A nanobody against a Bradyrhizobium multi-ubiquitin domain protein

Our target, a multi-ubiquitin domain-containing protein from Bradyrhizobium, possibly just one domain of it, had this sequence: MTSQAIEDTEKKPDDHGKDFVEVSIDGKPKSIHRGSYTLPDLKQALGVDASLDLDVIEKDGAFHTIGDNERTTVKEGEKFISHVKKGGSS

The starting nanobody had this one: QVQLQESGGGLVQPGGSLRLSCAASGTIVSENSMGWYRQAPGKERELVASIYFRDYTIYAESVEGRFTISRDNVKNTLYLQMNSLKPEDTAMYYCRDLNTNSWGQGTQVTVSS

Predicted complex (target, then binder):
């Protein structure tokens, strides 16, 4: 028995679902299901603490802070950033 | 009122280096998201590099590995270090405060041999 032959090819290369997309969260790649998310569900999928704000970065470099009641459609290549909330003061 | 003033552009040979500066007032560079953009004649303005919360940075594919965005909190200044410059980097370069959507006047970079 050789240890170099322990790599099982049966389930790794083709178990990636067609509905999964790669996104970025705080500069790190993450694979999550495409589709529409509430903000809490999106934070959970990205591994972001519920107390943080979440921004999506647009292709032109502008950003949009996702609102508490806003649904977000996740697509291939979306870039997200988490940050502490401003605290509601102006 | 936000004011952004770029400097450091000029004429440089291919392979050369330049450092652009964007001095800011009425905003705090270290607390905002900031970006460098460029526009060549006859082309649309495009993102070159941006820096966000926790110093997360994004670079255009065409400049990645050659350009570095950074900022200096003491001087309230955004920088773009441009190395290994190519003729296709020739453009007017603009600083942008992404929180306020404020733009500088631009500084010209010309890479020619």
């Amino acid at each position: 028995m050789t240890s170099q032959a322990i790599e099982d090819t049966e389930k790794k290369p083709d178990d990636h679902g067609k509905d999964f997309v790669e996104v970025s969260i705080d500069g790190k790649p993450k694979s999550i299901h495409r589709g529409s998310y509430t903000l809490p569900d999106l934070k959970q999928a990205l591994g972001v603490d519920a107390s943080l704000d979440l921004d999506v970065i647009e292709k032109d470099g502008a950003f949009h802070t996702i609102g508490d009641n806003e649904r977000t459609t996740v697509k291939e290549g979306e870039k997200f950033i988490s940050h502490v909330k401003k605290g509601g003061s102006s | 009122q936000v004011q952004l003033q770029e400097s450091g552009g000029g004429l440089v040979q291919p392979g050369g280096s330049l450092r652009l500066s964007c001095a800011a007032s009425g905003t705090i560079v270290s607390e905002n998201s900031m970006g460098w953009y460029r526009q060549a004649p006859g082309k649309e303005r495009e993102l070159v590099a941006s820096i966000y919360f926790r110093d997360y940075t994004i670079y255009a594919e065409s400049v990645e590995g050659r350009f570095t965005i950074s900022r200096d909190n003491v001087k309230n200044t955004l920088y773009l270090q441009m190395n290994s410059l190519k003729p296709e980097d020739t453009a007017m370069y603009y600083c942008r405060d992404l929180n306020t959507n404020s733009w500088g006047q631009g500084t010209q970079v010309t890479v020619s041999s």

The site took in the target's strand residues Asp55, Ile57, Gly61, Ala62, Phe63, Lys79 and Ile81 to His83, with loop residues Asp26, Gly27, Leu52 and Asp60. Numbering runs sequentially along each chain, without an antibody scheme. Every structure and outcome here was computed, and none was confirmed by experiment. Each mutant was compared with its parent, the best design so far, and only an improvement was carried forward.

We began in the nanobody's CDR2 with phenylalanine 53 to glycine and arginine 54 to glycine, which together were predicted to bind worse than the parent. Phe53 had rested on the target's His83, while Arg54 had formed a salt bridge to Asp26 and a hydrogen bond to the Ser82 backbone. The glycines kept none of this, and the binder's Ile58 also lost the target's Lys79.

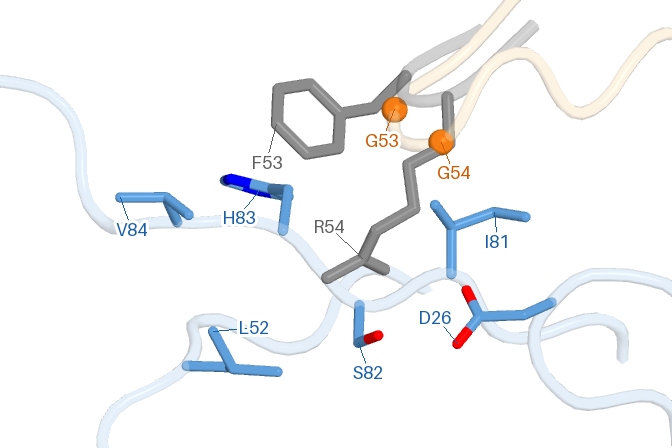
Phenylalanine 53 and arginine 54 to glycine near the target's Asp26, Ser82 and His83, with old side chains gray, new ones orange and target residues blue. Only one of the repeated predictions is pictured each time, with dashes for its possible hydrogen bonds; the discussion ignores those that don't recur across predictions.

When we introduced leucine 98 to valine in CDR3, we saw much looser predicted binding. Leu98 had lain against the target's Gly61 and Phe63, and the mutant could not be placed reliably. Valine, shorter and branched near the backbone, probably lacked the reach.

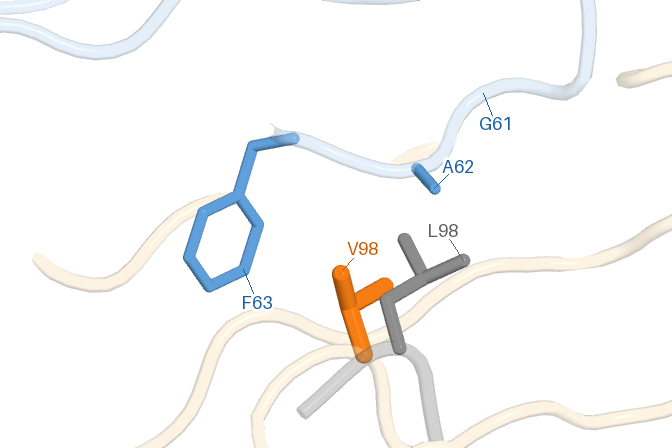
Leucine 98 to valine beside the target's Gly61, Ala62 and Phe63.

Arginine 96 to tyrosine with leucine 98 to glutamate shifted predicted binding sharply for the worse. Arg96 had only grazed the target's Asp60 and Ala62. No trustworthy complex emerged, perhaps because the pair removed a positive charge and added a negative one near Asp60.

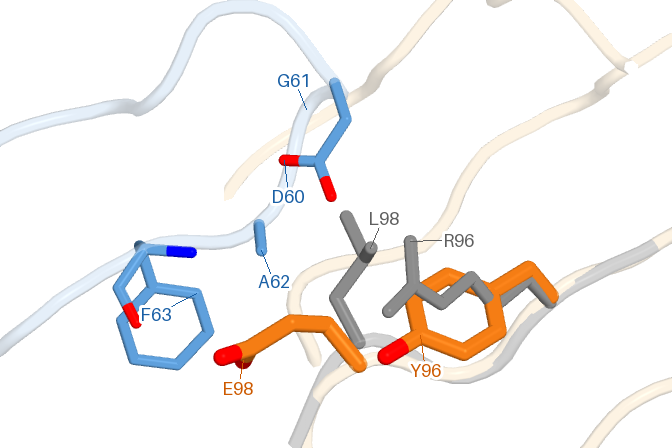
Arginine 96 to tyrosine and leucine 98 to glutamate, overlaid on the parent's pose near the target's Asp60 and Phe63.

It seemed that asparagine 99 to serine, also in CDR3, was unfavorable to modelled binding. Asparagine had pressed against the target's Phe63, which the shorter serine only brushed. The binder's Ile58 again lost the target's Lys79.

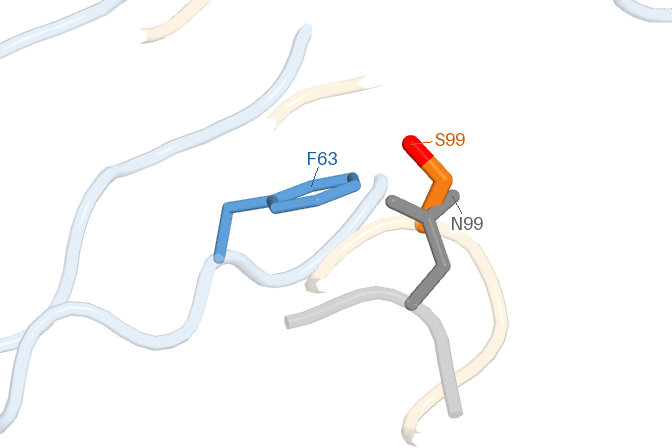
Asparagine 99 to serine beside the target's Phe63.

Against the parent, serine 33 to tryptophan in CDR1 was predicted to be far worse. Serine had sat against the target's Phe63, and with tryptophan the binding arrangement became uncertain. There was probably too little room for so large a ring.

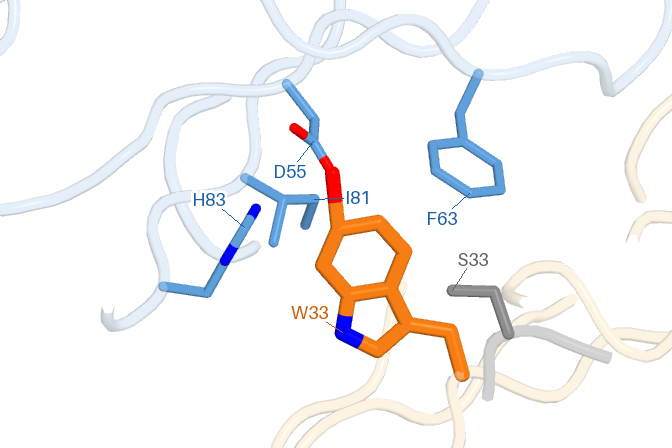
Serine 33 to tryptophan near the target's Asp55, Phe63 and His83.

With tyrosine 52 to arginine and phenylalanine 53 to tryptophan, we saw much weaker predicted binding. The binder's Tyr52 had covered the target's Ile57 and Ile81 and hydrogen-bonded to the Gly61 backbone. The mutant found no convincing fit. A charge would suit those isoleucines poorly, though tryptophan may have contributed.

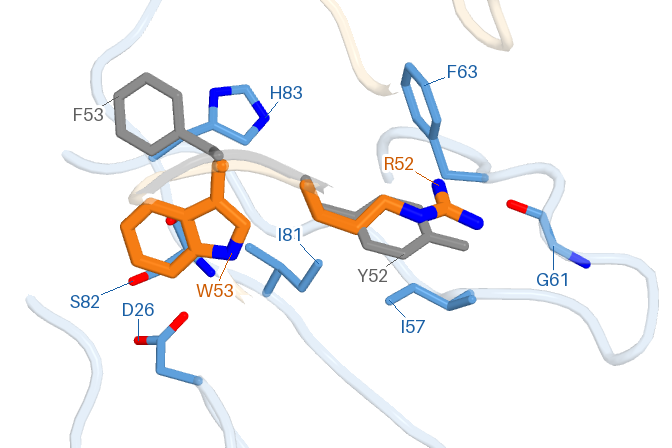
Tyrosine 52 to arginine and phenylalanine 53 to tryptophan, overlaid on the parent's pose near the target's Ile57, Ile81 and His83.

Leucine 98 to threonine, placed in the parent, moved predicted binding steeply downward. Threonine scarcely reached the target's Gly61 and Phe63, again suggesting that a short, branched side chain could not cover them. The binder's Leu47 and Ile58 also lost the target's Asp60 and Lys79, respectively.

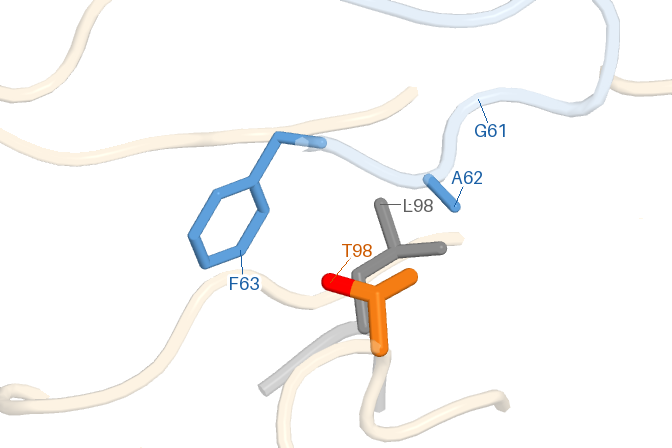
Leucine 98 to threonine beside the target's Gly61 and Phe63.

Tyrosine 52 to phenylalanine appeared unfavorable to computed binding. The ring still covered the target's Ile57 and Ile81, but the hydrogen bond to the Gly61 backbone was gone. Since only a hydroxyl had been removed, we could infer that this bond mattered.

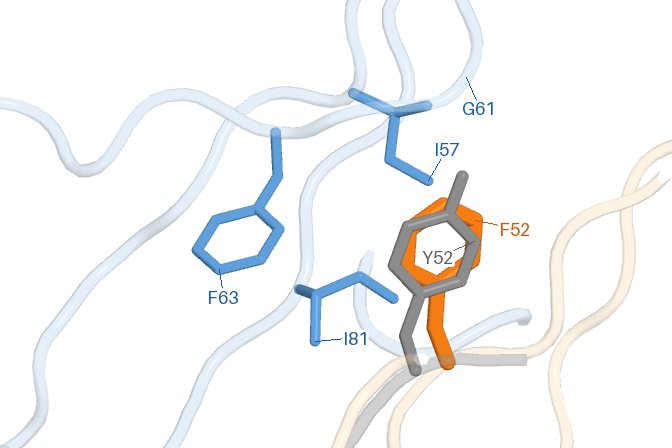
Tyrosine 52 to phenylalanine near the target's Ile57, Gly61 and Ile81.

Phenylalanine 53 to arginine with arginine 54 to glycine was predicted to be roughly equivalent to the parent. Gly54 gave up the links to the target's Asp26 and Ser82. Arg53, however, still leaned on His83, hydrogen-bonded to it and to Thr65, and formed a salt bridge with Asp55. As the double glycine mutant had fared worse, these contacts plausibly made up the loss.

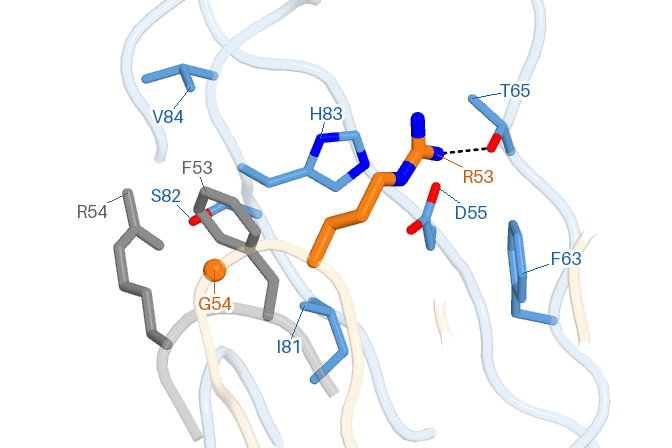
Phenylalanine 53 to arginine and arginine 54 to glycine near the target's Asp55, Thr65 and His83.

On introducing tyrosine 52 to leucine and asparagine 99 to serine, we saw far looser modelled binding. No dependable complex was found. Ser99 alone had cost less, so losing the ring and hydroxyl that met the target's Ile57, Ile81 and Gly61 probably added to the damage.

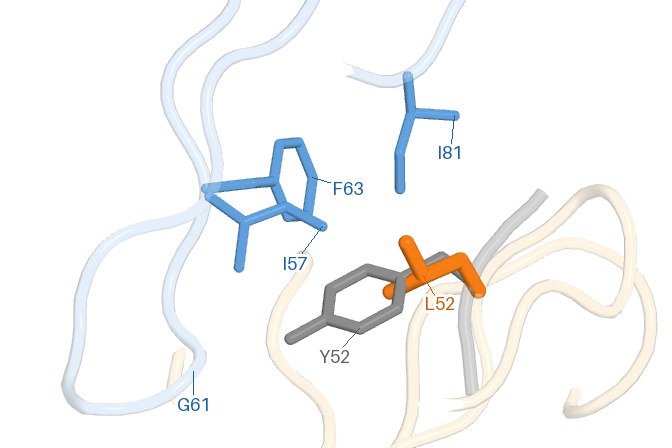
Tyrosine 52 to leucine, overlaid on the parent's pose near the target's Ile57, Gly61 and Ile81.

Tyrosine 52 to glutamate with isoleucine 58 to aspartate, both in CDR2, shifted predicted binding very unfavorably. Both original residues had touched the target's Ile57, and the mutant had no settled position. Carboxylates would be costly to bury there, even with the target's Lys79 nearby.

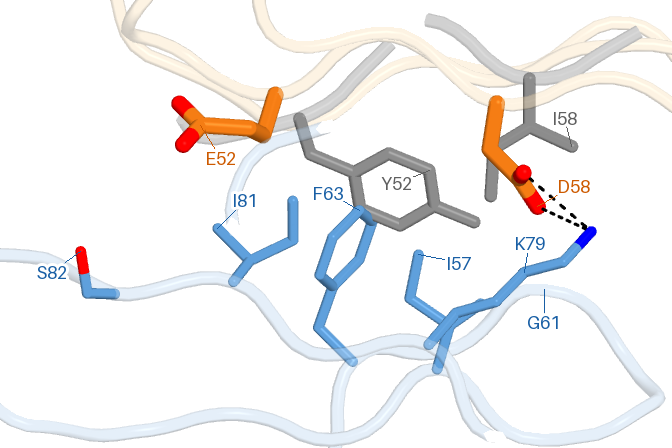
Tyrosine 52 to glutamate and isoleucine 58 to aspartate near the target's Ile57, Lys79 and Ile81.

It seemed that tyrosine 56 to lysine with isoleucine 58 to phenylalanine was highly unfavorable to predicted binding. In CDR2, Tyr56 had covered the target's Gly27, Ile57 and Ile81. The mutant's placement was unreliable, and either the new charge or the extra bulk could have been responsible.

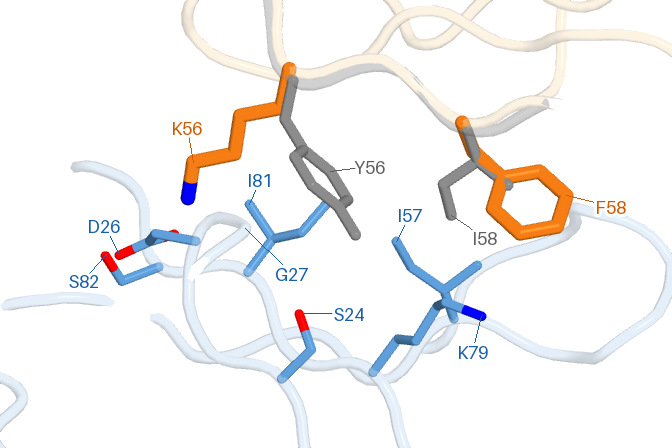
Tyrosine 56 to lysine and isoleucine 58 to phenylalanine, overlaid on the parent's pose near the target's Gly27, Ile57 and Lys79.

Compared with the parent, isoleucine 58 to leucine with leucine 98 to tyrosine was predicted to bind better. Leu58 kept the target's Ile57 and Lys79, while Tyr98 added Ala62 to Gly61 and Phe63. The binder's Arg54 now also nestled against the target's Asp26, and its Leu47 left Asp60. A flat ring may have suited the exposed surface at Gly61, but neither replacement was tested alone. This mutant became the parent.

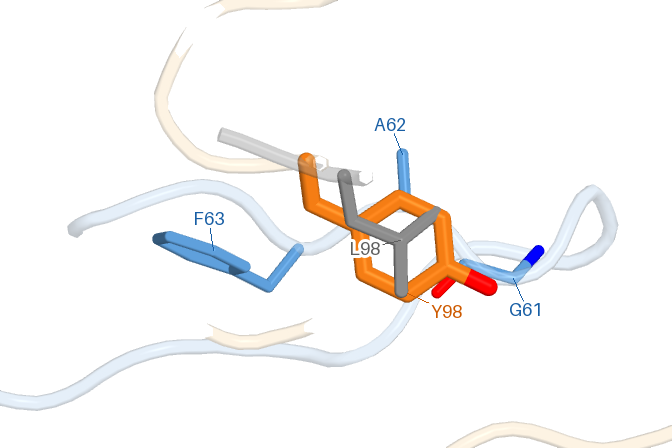
Leucine 98 to tyrosine beside the target's Gly61, Ala62 and Phe63.

When we introduced tyrosine 52 to tryptophan and phenylalanine 53 to methionine, predicted binding loosened greatly. In this parent, Tyr52 had met the target's Ile57 and Gly61, and Phe53 its His83 and Lys86. The mutant could not be docked with confidence. Tryptophan, larger and lacking the hydroxyl, was a plausible cause, though methionine could not be excluded.

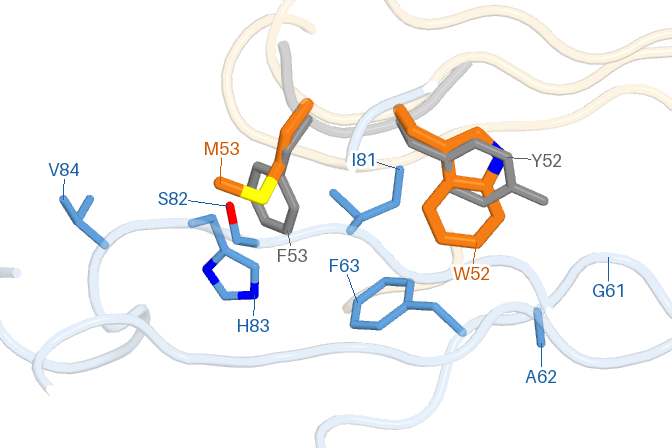
Tyrosine 52 to tryptophan and phenylalanine 53 to methionine, overlaid on the parent's pose near the target's Gly61, Ile81 and His83.

Tyrosine 56 to valine, placed in the parent, shifted predicted binding favorably. Valine kept the target's Gly27 and Ile81, gave up Ile57 and gained Asp26. A compact nonpolar group may have sat more comfortably against that loop, though the contacts alone did not explain the gain. This mutant became the parent, carrying Val56, Leu58 and Tyr98.

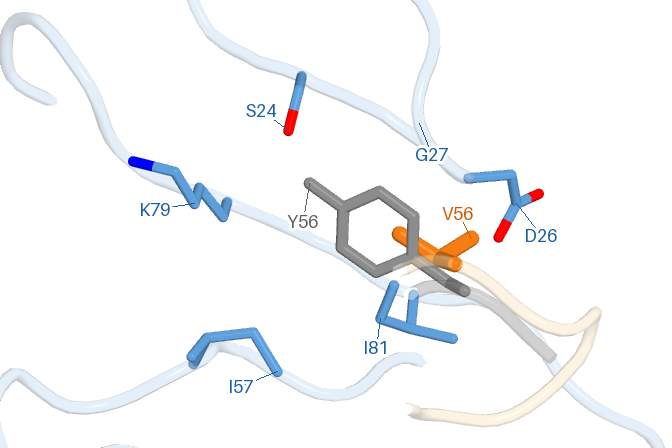
Tyrosine 56 to valine near the target's Asp26, Gly27, Ile57 and Ile81.

Tyrosine 98 to valine appeared strongly unfavorable to computed binding. Valine held on to the target's Phe63 but lost Gly61 and Ala62, supporting the idea that this position needed reach.

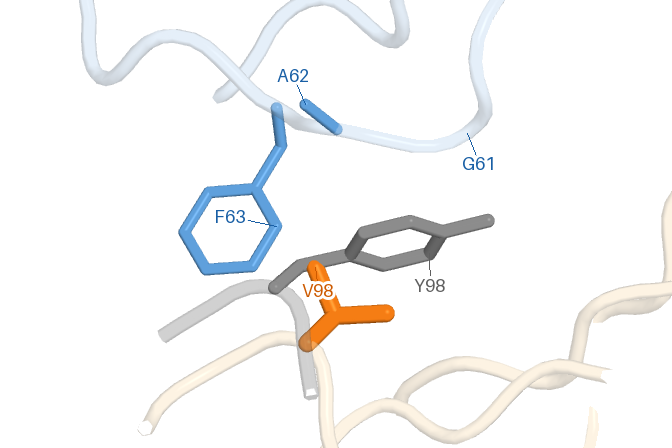
Tyrosine 98 to valine beside the target's Gly61, Ala62 and Phe63.

Relative to the parent, serine 33 to leucine with leucine 58 to tyrosine was predicted to be much worse. Ser33 had touched the target's Phe63, and Leu58 its Lys79. No credible complex resulted. Both replacements added bulk, so crowding at either position was possible.

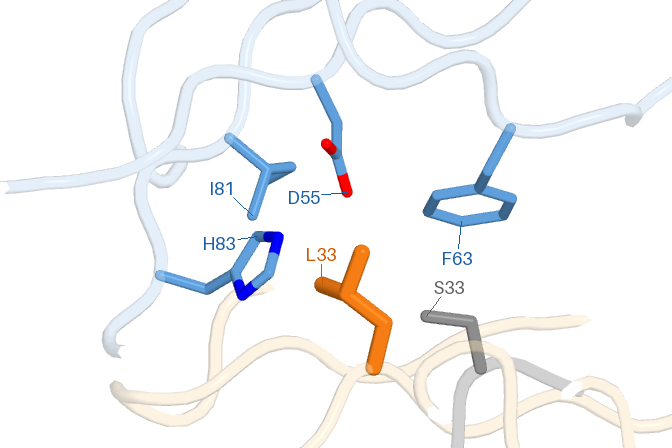
Serine 33 to leucine near the target's Asp55, Phe63 and His83.

With arginine 96 to tyrosine, we saw far looser predicted binding and no well-defined complex. In this parent, Arg96 had formed a salt bridge with the target's Asp60. A neutral ring could not replace that pairing, which probably explained the loss.

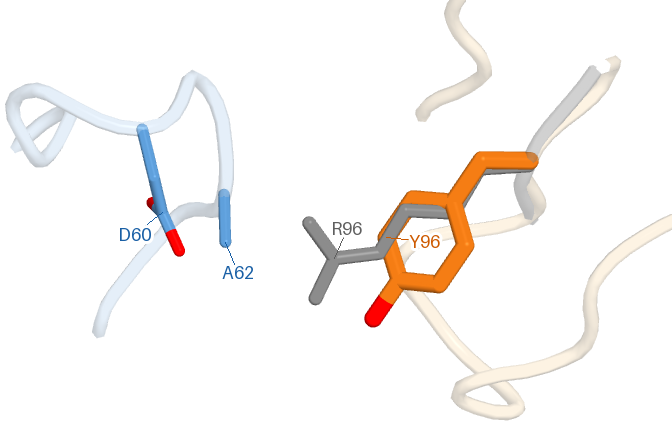
Arginine 96 to tyrosine, overlaid on the parent's pose near the target's Asp60 and Ala62.

The best design overall thus carried tyrosine 56 to valine, isoleucine 58 to leucine and leucine 98 to tyrosine. It was predicted to bind far better than the start, with moderate confidence in the interface.

Its sequence was: QVQLQESGGGLVQPGGSLRLSCAASGTIVSENSMGWYRQAPGKERELVASIYFRDVTLYAESVEGRFTISRDNVKNTLYLQMNSLKPEDTAMYYCRDYNTNSWGQGTQVTVSS

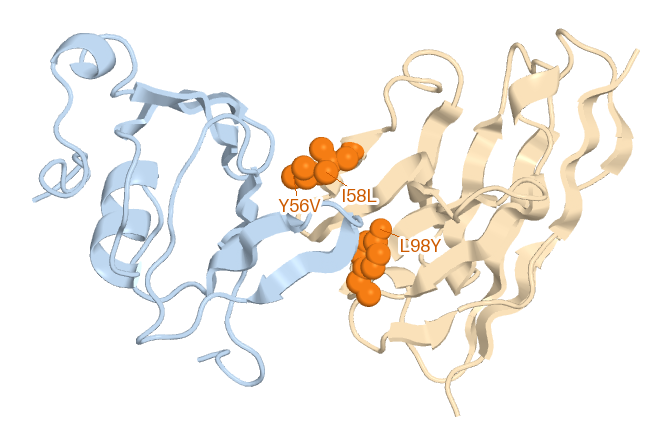
The final complex, with the target pale blue, the binder pale orange and the replaced side chains as orange spheres.

So what did this target want? The predictions favored cover over its Gly61, Ala62 and Phe63, from a large side chain such as tyrosine at binder position 98, flanked by a small serine at 33 and asparagine at 99. They favored tyrosine at 52, with its ring on the target's Ile57 and Ile81 and its hydroxyl at the Gly61 backbone, alongside valine at 56 and an aliphatic residue at 58.

Around that core, they favored arginines facing the target's aspartates: binder position 96 for Asp60, and either 54 for Asp26, with Phe53 on the target's His83, or 53 for Asp55. They disfavored short, branched residues at 98, bulk at 33, losing the hydroxyl at 52 and stripping both 53 and 54. Charges over the target's isoleucines and aromatic rings at 58 also looked best avoided, though these were only seen in paired replacements.